Binder design against a ClbS/DfsB family four-helix bundle protein

The target, a ClbS/DfsB family four-helix bundle protein: MTLDEILQDIQALEEDLNSYERKYGVLSETFYESYLNGEEPAEEAWVLDWNDWAGTYEIWLERHKQYQELISTFKKQAPLSELIRRTAYRESISFSA

The starting minibinder and initial working design: SFEEIEERIERVVEESDDPEDKYRVREMVERRGRFQSSSEGNEIFERFLRRVLQRYPKYLERKRERERERKRRRR

Here is the predicted structure of the unmutated complex.
Amino acid sequence: MTLDEILQDIQALEEDLNSYERKYGVLSETFYESYLNGEEPAEEAWVLDWNDWAGTYEIWLERHKQYQELISTFKKQAPLSELIRRTAYRESISFSA
Amino acid sequence: SFEEIEERIERVVEESDDPEDKYRVREMVERRGRFQSSSEGNEIFERFLRRVLQRYPKYLERKRERERERKRRRR
Repeated sequence: MTLDEILQDIQALEEDLNSYERKYGVLSETFYESYLNGEEPAEEAWVLDWNDWAGTYEIWLERHKQYQELISTFKKQAPLSELIRRTAYRESISFSA
Repeated sequence: SFEEIEERIERVVEESDDPEDKYRVREMVERRGRFQSSSEGNEIFERFLRRVLQRYPKYLERKRERERERKRRRR
């Protein structure tokens, strides 16, 4: 994936995560720990939301990992200000072969 | 394959008489499937689908129990 594609995905996922966080009153990290422990929602009507919330957070974690790996790789070759300059001009940034 | 898991989810979804539940599950599956762009993305989506399949039948069972209780109260 390119950096731009990764960022578009992160931003879309964060919109969904923010909506769940507002509705349920905790940050996704706190919810996810409860979910992995096998804890069930107190309301039956929350079951589908909590499934989607967990899945959304897992995708977000994976995209964030890709982002960090791309940034780390770029930093070995150039300063981050150069990365920002290139992305501001919409240059494609991806992992090199 | 996650295609097989999606077919299994659809069969369970068709058990519900509530159109909003059906729409919600189908929308979730479609929306999370949009993020599959790598082999890692495929593993995450498959795990998501398995969790839906694991939890949704329990949700339907509890909903049916409440409907039976309401019918008893109306009598």

All structures and binding effects described here are computed predictions, not experimental measurements.

1. What do R32I, F35L and K63R do together? Binder Arg32 forms salt bridges with target Asp16 and Asp52, Phe35 rests against target Asp9, Ala12, Leu13 and Ile59, and Lys63 makes a backbone hydrogen bond with target Glu44. The mutant is expected to be a much weaker binder. It cannot be placed reliably on the target, so the cause stays open.

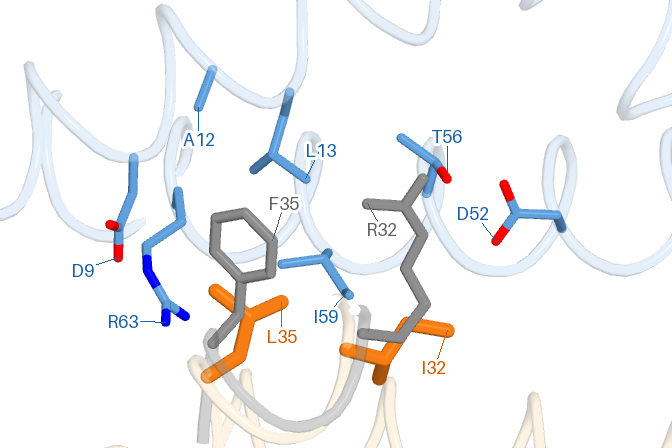
F35L and R32I are overlaid on the earlier pose, with old side chains gray, new ones orange, and target residues including Leu13, Asp52 and Ile59 blue. Only one of the repeated predictions is pictured each time, with dashes for its possible hydrogen bonds; a bond that most other predictions lack is treated as absent in the text.

2. How do D21S, R24I and R31Q fare? Binder Asp21 grazes target Leu48, Arg24 engages target Tyr20, Leu48, Asp49 and Asp52, and Arg31 pairs with target Asp16. The predicted effect is strongly negative. No dependable complex emerges, plausibly because these target aspartates lose positive partners.

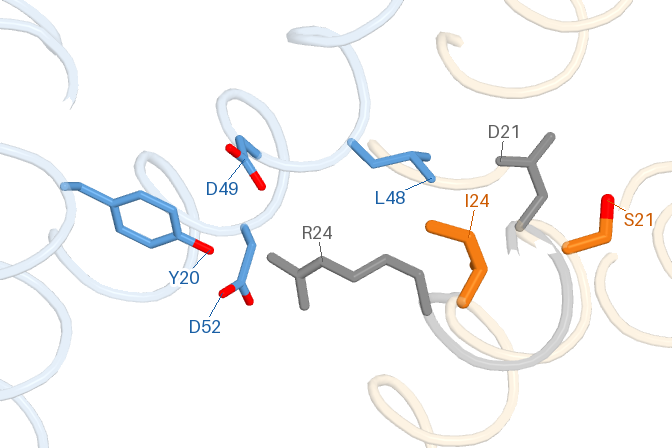
R24I and D21S are overlaid on the earlier pose near target Tyr20, Leu48, Asp49 and Asp52.

3. What follows from F35Y, S37T and R55E? Binder Phe35 lies against target Leu13 and Ile59, loop residue Ser37 touches target Met1 and hydrogen-bonds to Arg63, and Arg55 meets target Asn51. The combination is expected to reduce affinity. On the target, the new tyrosine trades packing against Ala12 for Arg63, the threonine lacks the Arg63 hydrogen bond, and the glutamate still touches Asn51. The missing bond may matter, but no change is isolated.

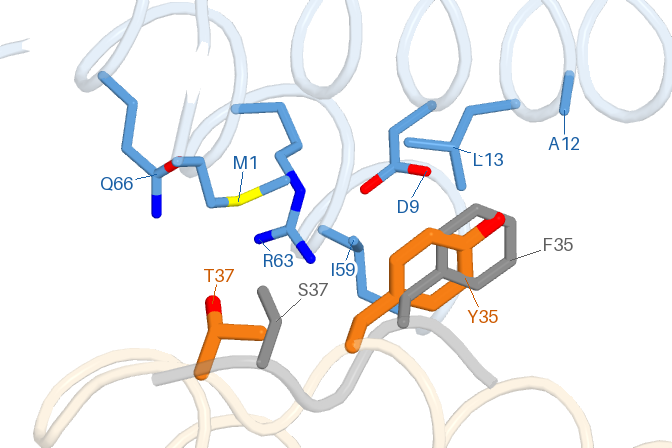
F35Y and S37T appear with target Met1, Ala12, Leu13 and Arg63.

4. What about R55D alone, where the arginine in binder helix 3 leans on target Asn51? This change is expected to enhance affinity greatly, and the mutant becomes the working design. Asp55 hydrogen-bonds to that asparagine. Its short side chain probably positions a carboxylate well for the amide, whereas the longer glutamate only rested against it.

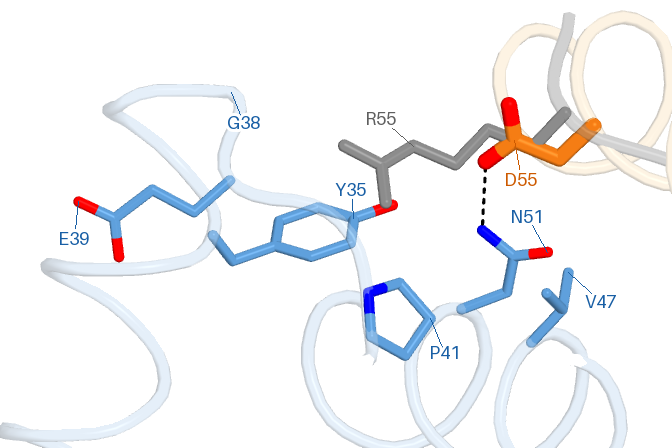
R55D is shown near target Tyr35, Val47 and Asn51.

5. How does the interface respond to M28Y, R47Y and R51W? Binder Met28 contacts target Leu48 and Asp52, while both arginines pair with target Glu58, and Arg51 also touches target Tyr35. The set is predicted to be very harmful. No reliable binding geometry results; lost charge pairing and added aromatic bulk are both possible causes.

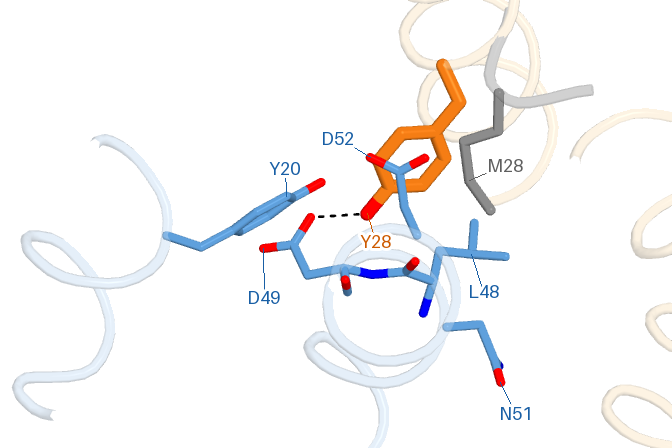
M28Y appears beside target Leu48, Asn51 and Asp52.

6. What happens with R24E, V52S and Y59V? Binder Arg24 bonds to target Tyr20 and Asp49, Val52 brushes target Asn51, and Tyr59 covers target Glu44 and Val47. A far weaker binder is expected, with no trustworthy placement. Repulsion between binder Glu24 and the target's aspartates is a reasonable suspect, though the other changes may contribute.

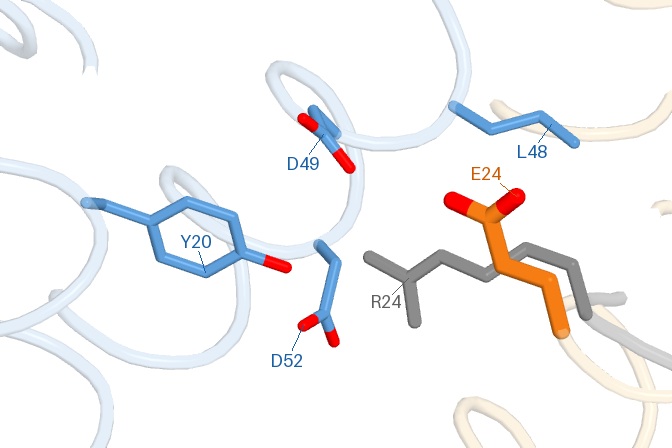
R24E is drawn with target Tyr20, Leu48, Asp49 and Asp52.

7. What does R32L do in binder helix 2, where the arginine pairs with target Asp16 and Asp52 and contacts Thr56 and Ile59? It is predicted to be harmless but offers no clear gain, so it is not kept. Leu32 nestles against target Gly55, Thr56 and Ile59. Binder Arg31 picks up target Asp52, while Ser38 and Val52 engage target Glu62 and Asn51, respectively. These contacts may offset the lost salt bridges.

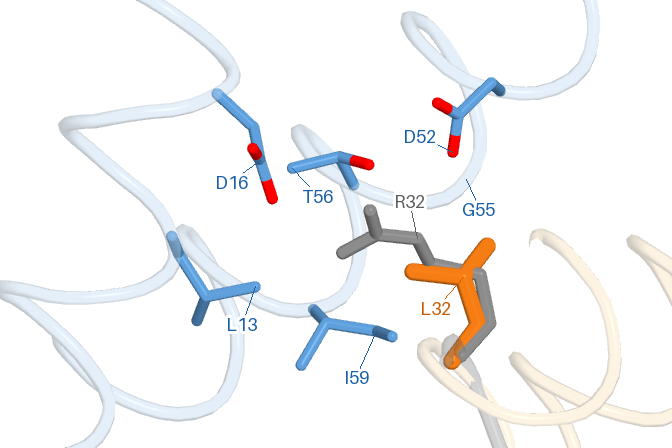
R32L is shown among target Asp16, Asp52, Gly55, Thr56 and Ile59.

8. What if R32L comes with F35Y and Y59L? Besides Arg32's salt bridges, this involves Phe35's contacts with target Asp9, Leu13 and Ile59, and Tyr59's with target Glu44 and Val47. The mutant is expected to be a stronger binder and becomes the working design. Leu32 meets target Gly55 and Ile59, binder Tyr35 adds packing against target Arg63, and Leu59 touches target Glu44 and Leu48. Binder Arg31 again takes up target Asp52. Better nonpolar fit may explain the gain, but the credit belongs to the combination.

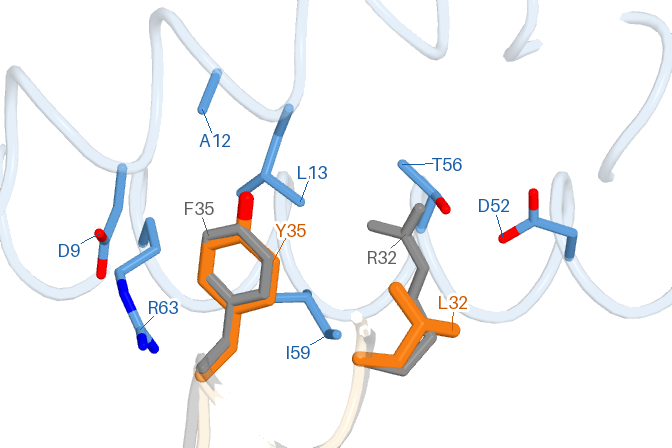
F35Y and R32L appear with target Leu13, Asp52, Ile59 and Arg63.

9. What comes of E6A, S38D and E40R? Binder Glu6 has no lasting target contact, Ser38 skims target Glu62 and Gln66, and Glu40 sits near target Glu62 while pairing with Lys65. The predicted effect is neutral, and the working design stays. Arg40 pairs with target Glu62 but now faces Lys65, apparently exchanging one repulsion for another. Ala6 and Asp38 make no steady contact, and some nearby packing disappears.

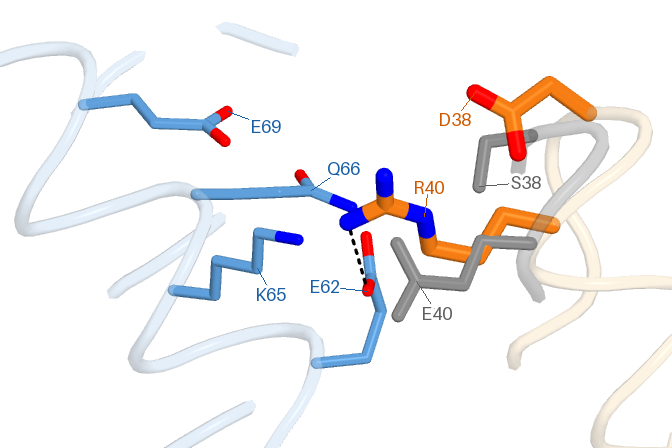
E40R and S38D are shown near target Glu62, Lys65 and Gln66.

10. How do R24Q, F48I and E69R play out? Binder Arg24 bonds to target Tyr20, Asp49 and Asp52, Phe48 rests on target Asn51, and Glu69 has no regular partner. They are expected to reduce affinity sharply. Gln24 touches target Leu48 and hydrogen-bonds to Asp49, Ile48 shifts to target Ala54 and Gly55, and Arg69 stays unengaged. Losing Arg24's salt bridges likely contributes, despite a new one between binder Arg62 and target Glu40.

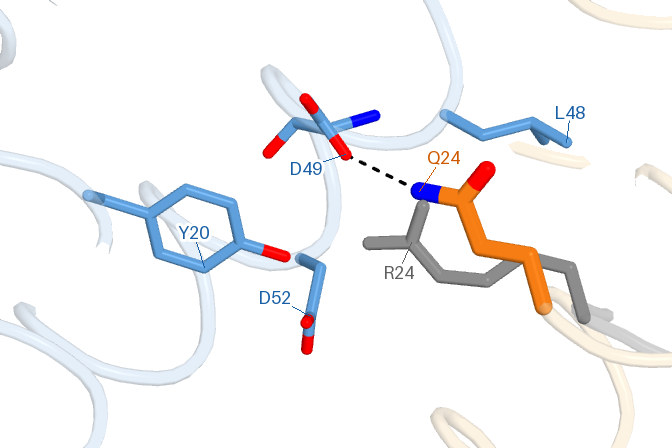
R24Q appears beside target Tyr20, Leu48, Asp49 and Asp52.

11. Does E30A matter, at a helix 2 position without steady target contact? Predicted binding is essentially unchanged, and the change is not adopted. Alanine makes no lasting contact either, which probably explains the indifference.

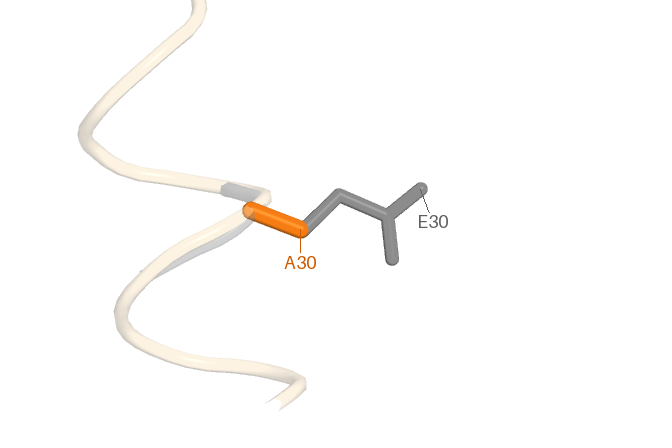
E30A is shown with no target residue close enough to draw.

12. What is the effect of S37V, where the binder's loop serine now contacts just target Met1? It is predicted to be harmless, without improving on the working design, so serine stays. Valine keeps the same contact, suggesting that the hydroxyl is dispensable in this background.

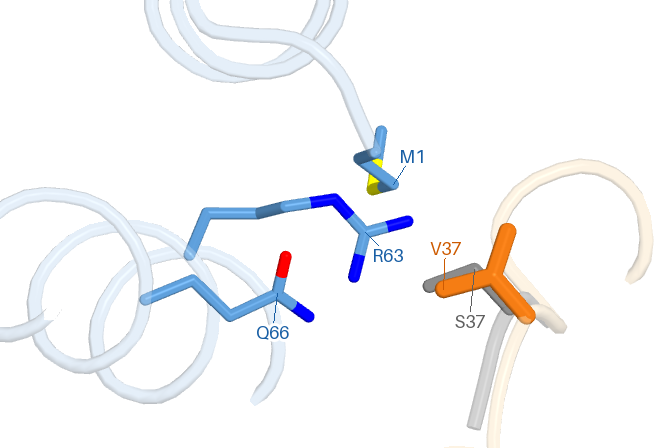
S37V is drawn with target Met1, Arg63 and Gln66.

13. Where do V13A, E14R and F48I lead? Binder Val13 and Glu14, in helix 1, lack steady target contacts, while Phe48 meets target Asn51. The predicted effect is severely negative. The helix 1 positions remain unengaged, Ile48 moves to target Gly55, and binder Arg24 loses its bonds to target Tyr20 and Asp52. The changes may disturb the interface indirectly by altering how the helices sit.

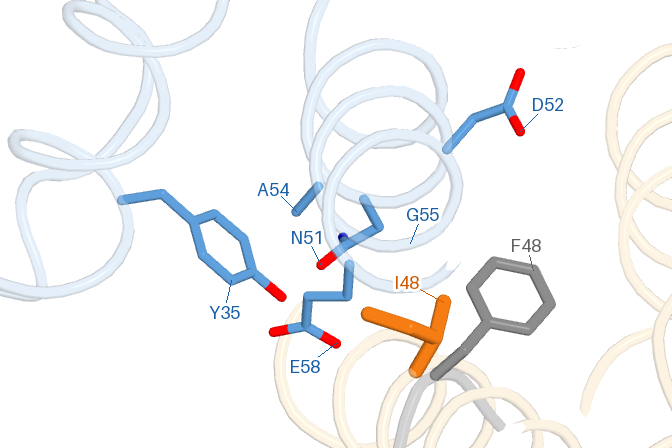
F48I appears near target Asn51, Ala54 and Gly55.

14. What results from M28I, L32N and Y35N? Along binder helix 2, Met28 touches target Leu48 and Asp52, Leu32 touches target Gly55 and Ile59, and Tyr35 spans target Asp9, Leu13, Ile59 and Arg63. This mutant is expected to be a far weaker binder. No convincing pose is found, perhaps because small polar asparagines poorly cover the target's nonpolar Leu13 and Ile59.

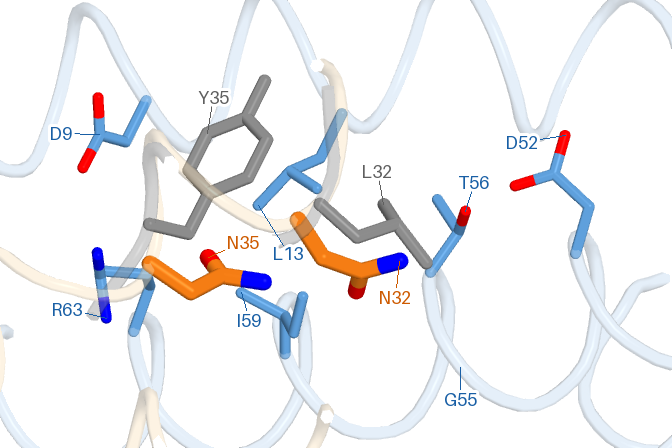
Y35N and L32N are overlaid on the earlier pose near target Leu13, Gly55, Ile59 and Arg63.

15. What does F48I do by itself, replacing the helix 3 ring that lies on target Asn51? It is predicted to be harmful. Ile48 contacts target Gly55 and Ile59 instead. Binder Arg24 loses target Asp52, and target Leu48 exchanges binder Met28 for Tyr56. The ring may therefore help seat neighboring side chains. The larger losses in mutants 10 and 13 suggest that their other changes add to the cost.

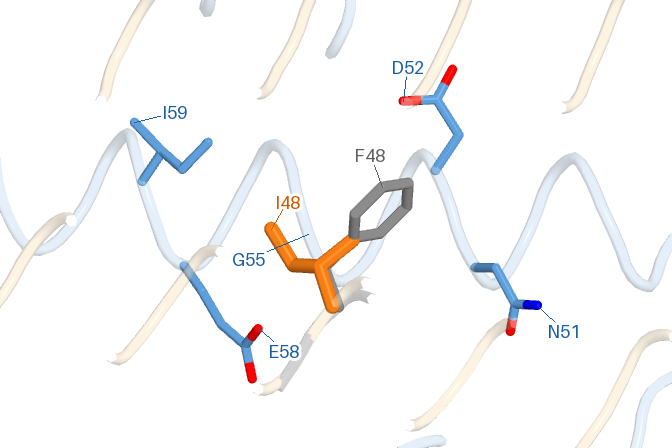
F48I is shown with target Asn51, Gly55 and Ile59.

16. How do M28I, L32R and S38D compare with the working design? Binder Met28 contacts target Leu48 and Asp52, Leu32 meets target Gly55 and Ile59, and Ser38 lightly touches target Glu62 and Gln66. They are expected to reduce affinity substantially. Ile28 loses target Leu48, and Arg32 touches target Ile59 without recovering its salt bridges. Asp38 bonds to target Arg63 and Gln66 but approaches the like-charged Glu62, while binder Tyr35 gives up target Arg63 and bonds to Asp16. Helix 2 may be seated less favorably.

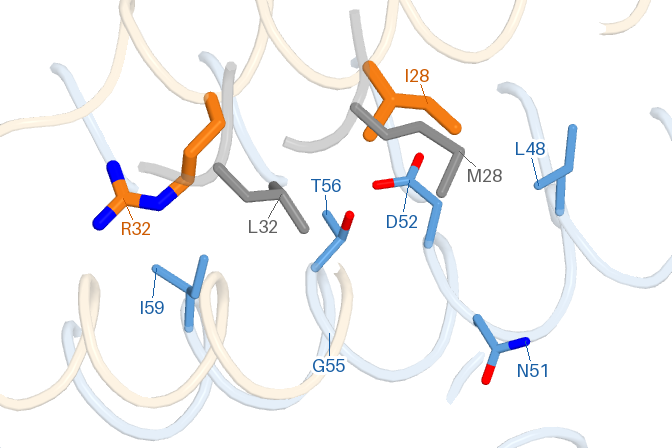
L32R and M28I appear among target Leu48, Asp52, Gly55 and Ile59.

The best design is mutant 8, which carries R32L, F35Y, R55D and Y59L and is expected to be a much stronger binder than the start: SFEEIEERIERVVEESDDPEDKYRVREMVERLGRYQSSSEGNEIFERFLRRVLQDYPKLLERKRERERERKRRRR

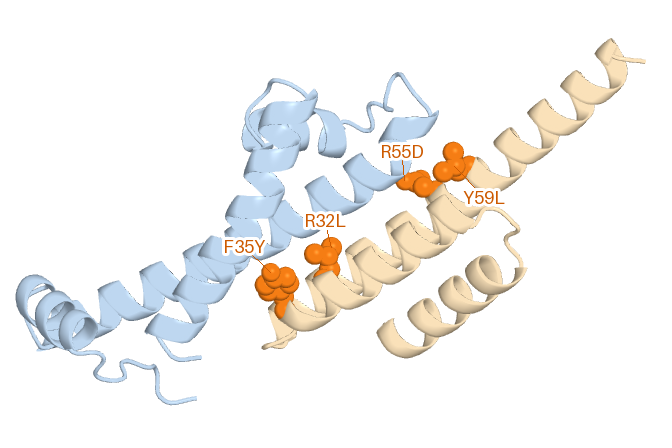
The final complex shows the target in pale blue and the binder in pale orange, with side chains that differ from the start as orange spheres.

The predictions favor a binder that presents helices 2 and 3, with arginines facing the target's acidic residues: Arg24 at target Asp49 and Asp52, Arg31 at target Asp16 and Asp52, and Arg47 and Arg51 at target Glu58. Alongside them, the preferred design packs Met28 and Leu59 against target Leu48, and Leu32 and an aromatic residue at binder position 35 against target Ile59. Most of these preferences are inferred from combined changes. The clearest individual evidence lies at target Asn51, which favors a short hydrogen-bond acceptor, aspartate, at binder position 55, and phenylalanine over isoleucine at 48. Binder positions 30 and 37 tolerate alanine and valine, respectively. The predictions disfavor combinations that remove the arginines above or put small polar side chains at binder positions 32 and 35.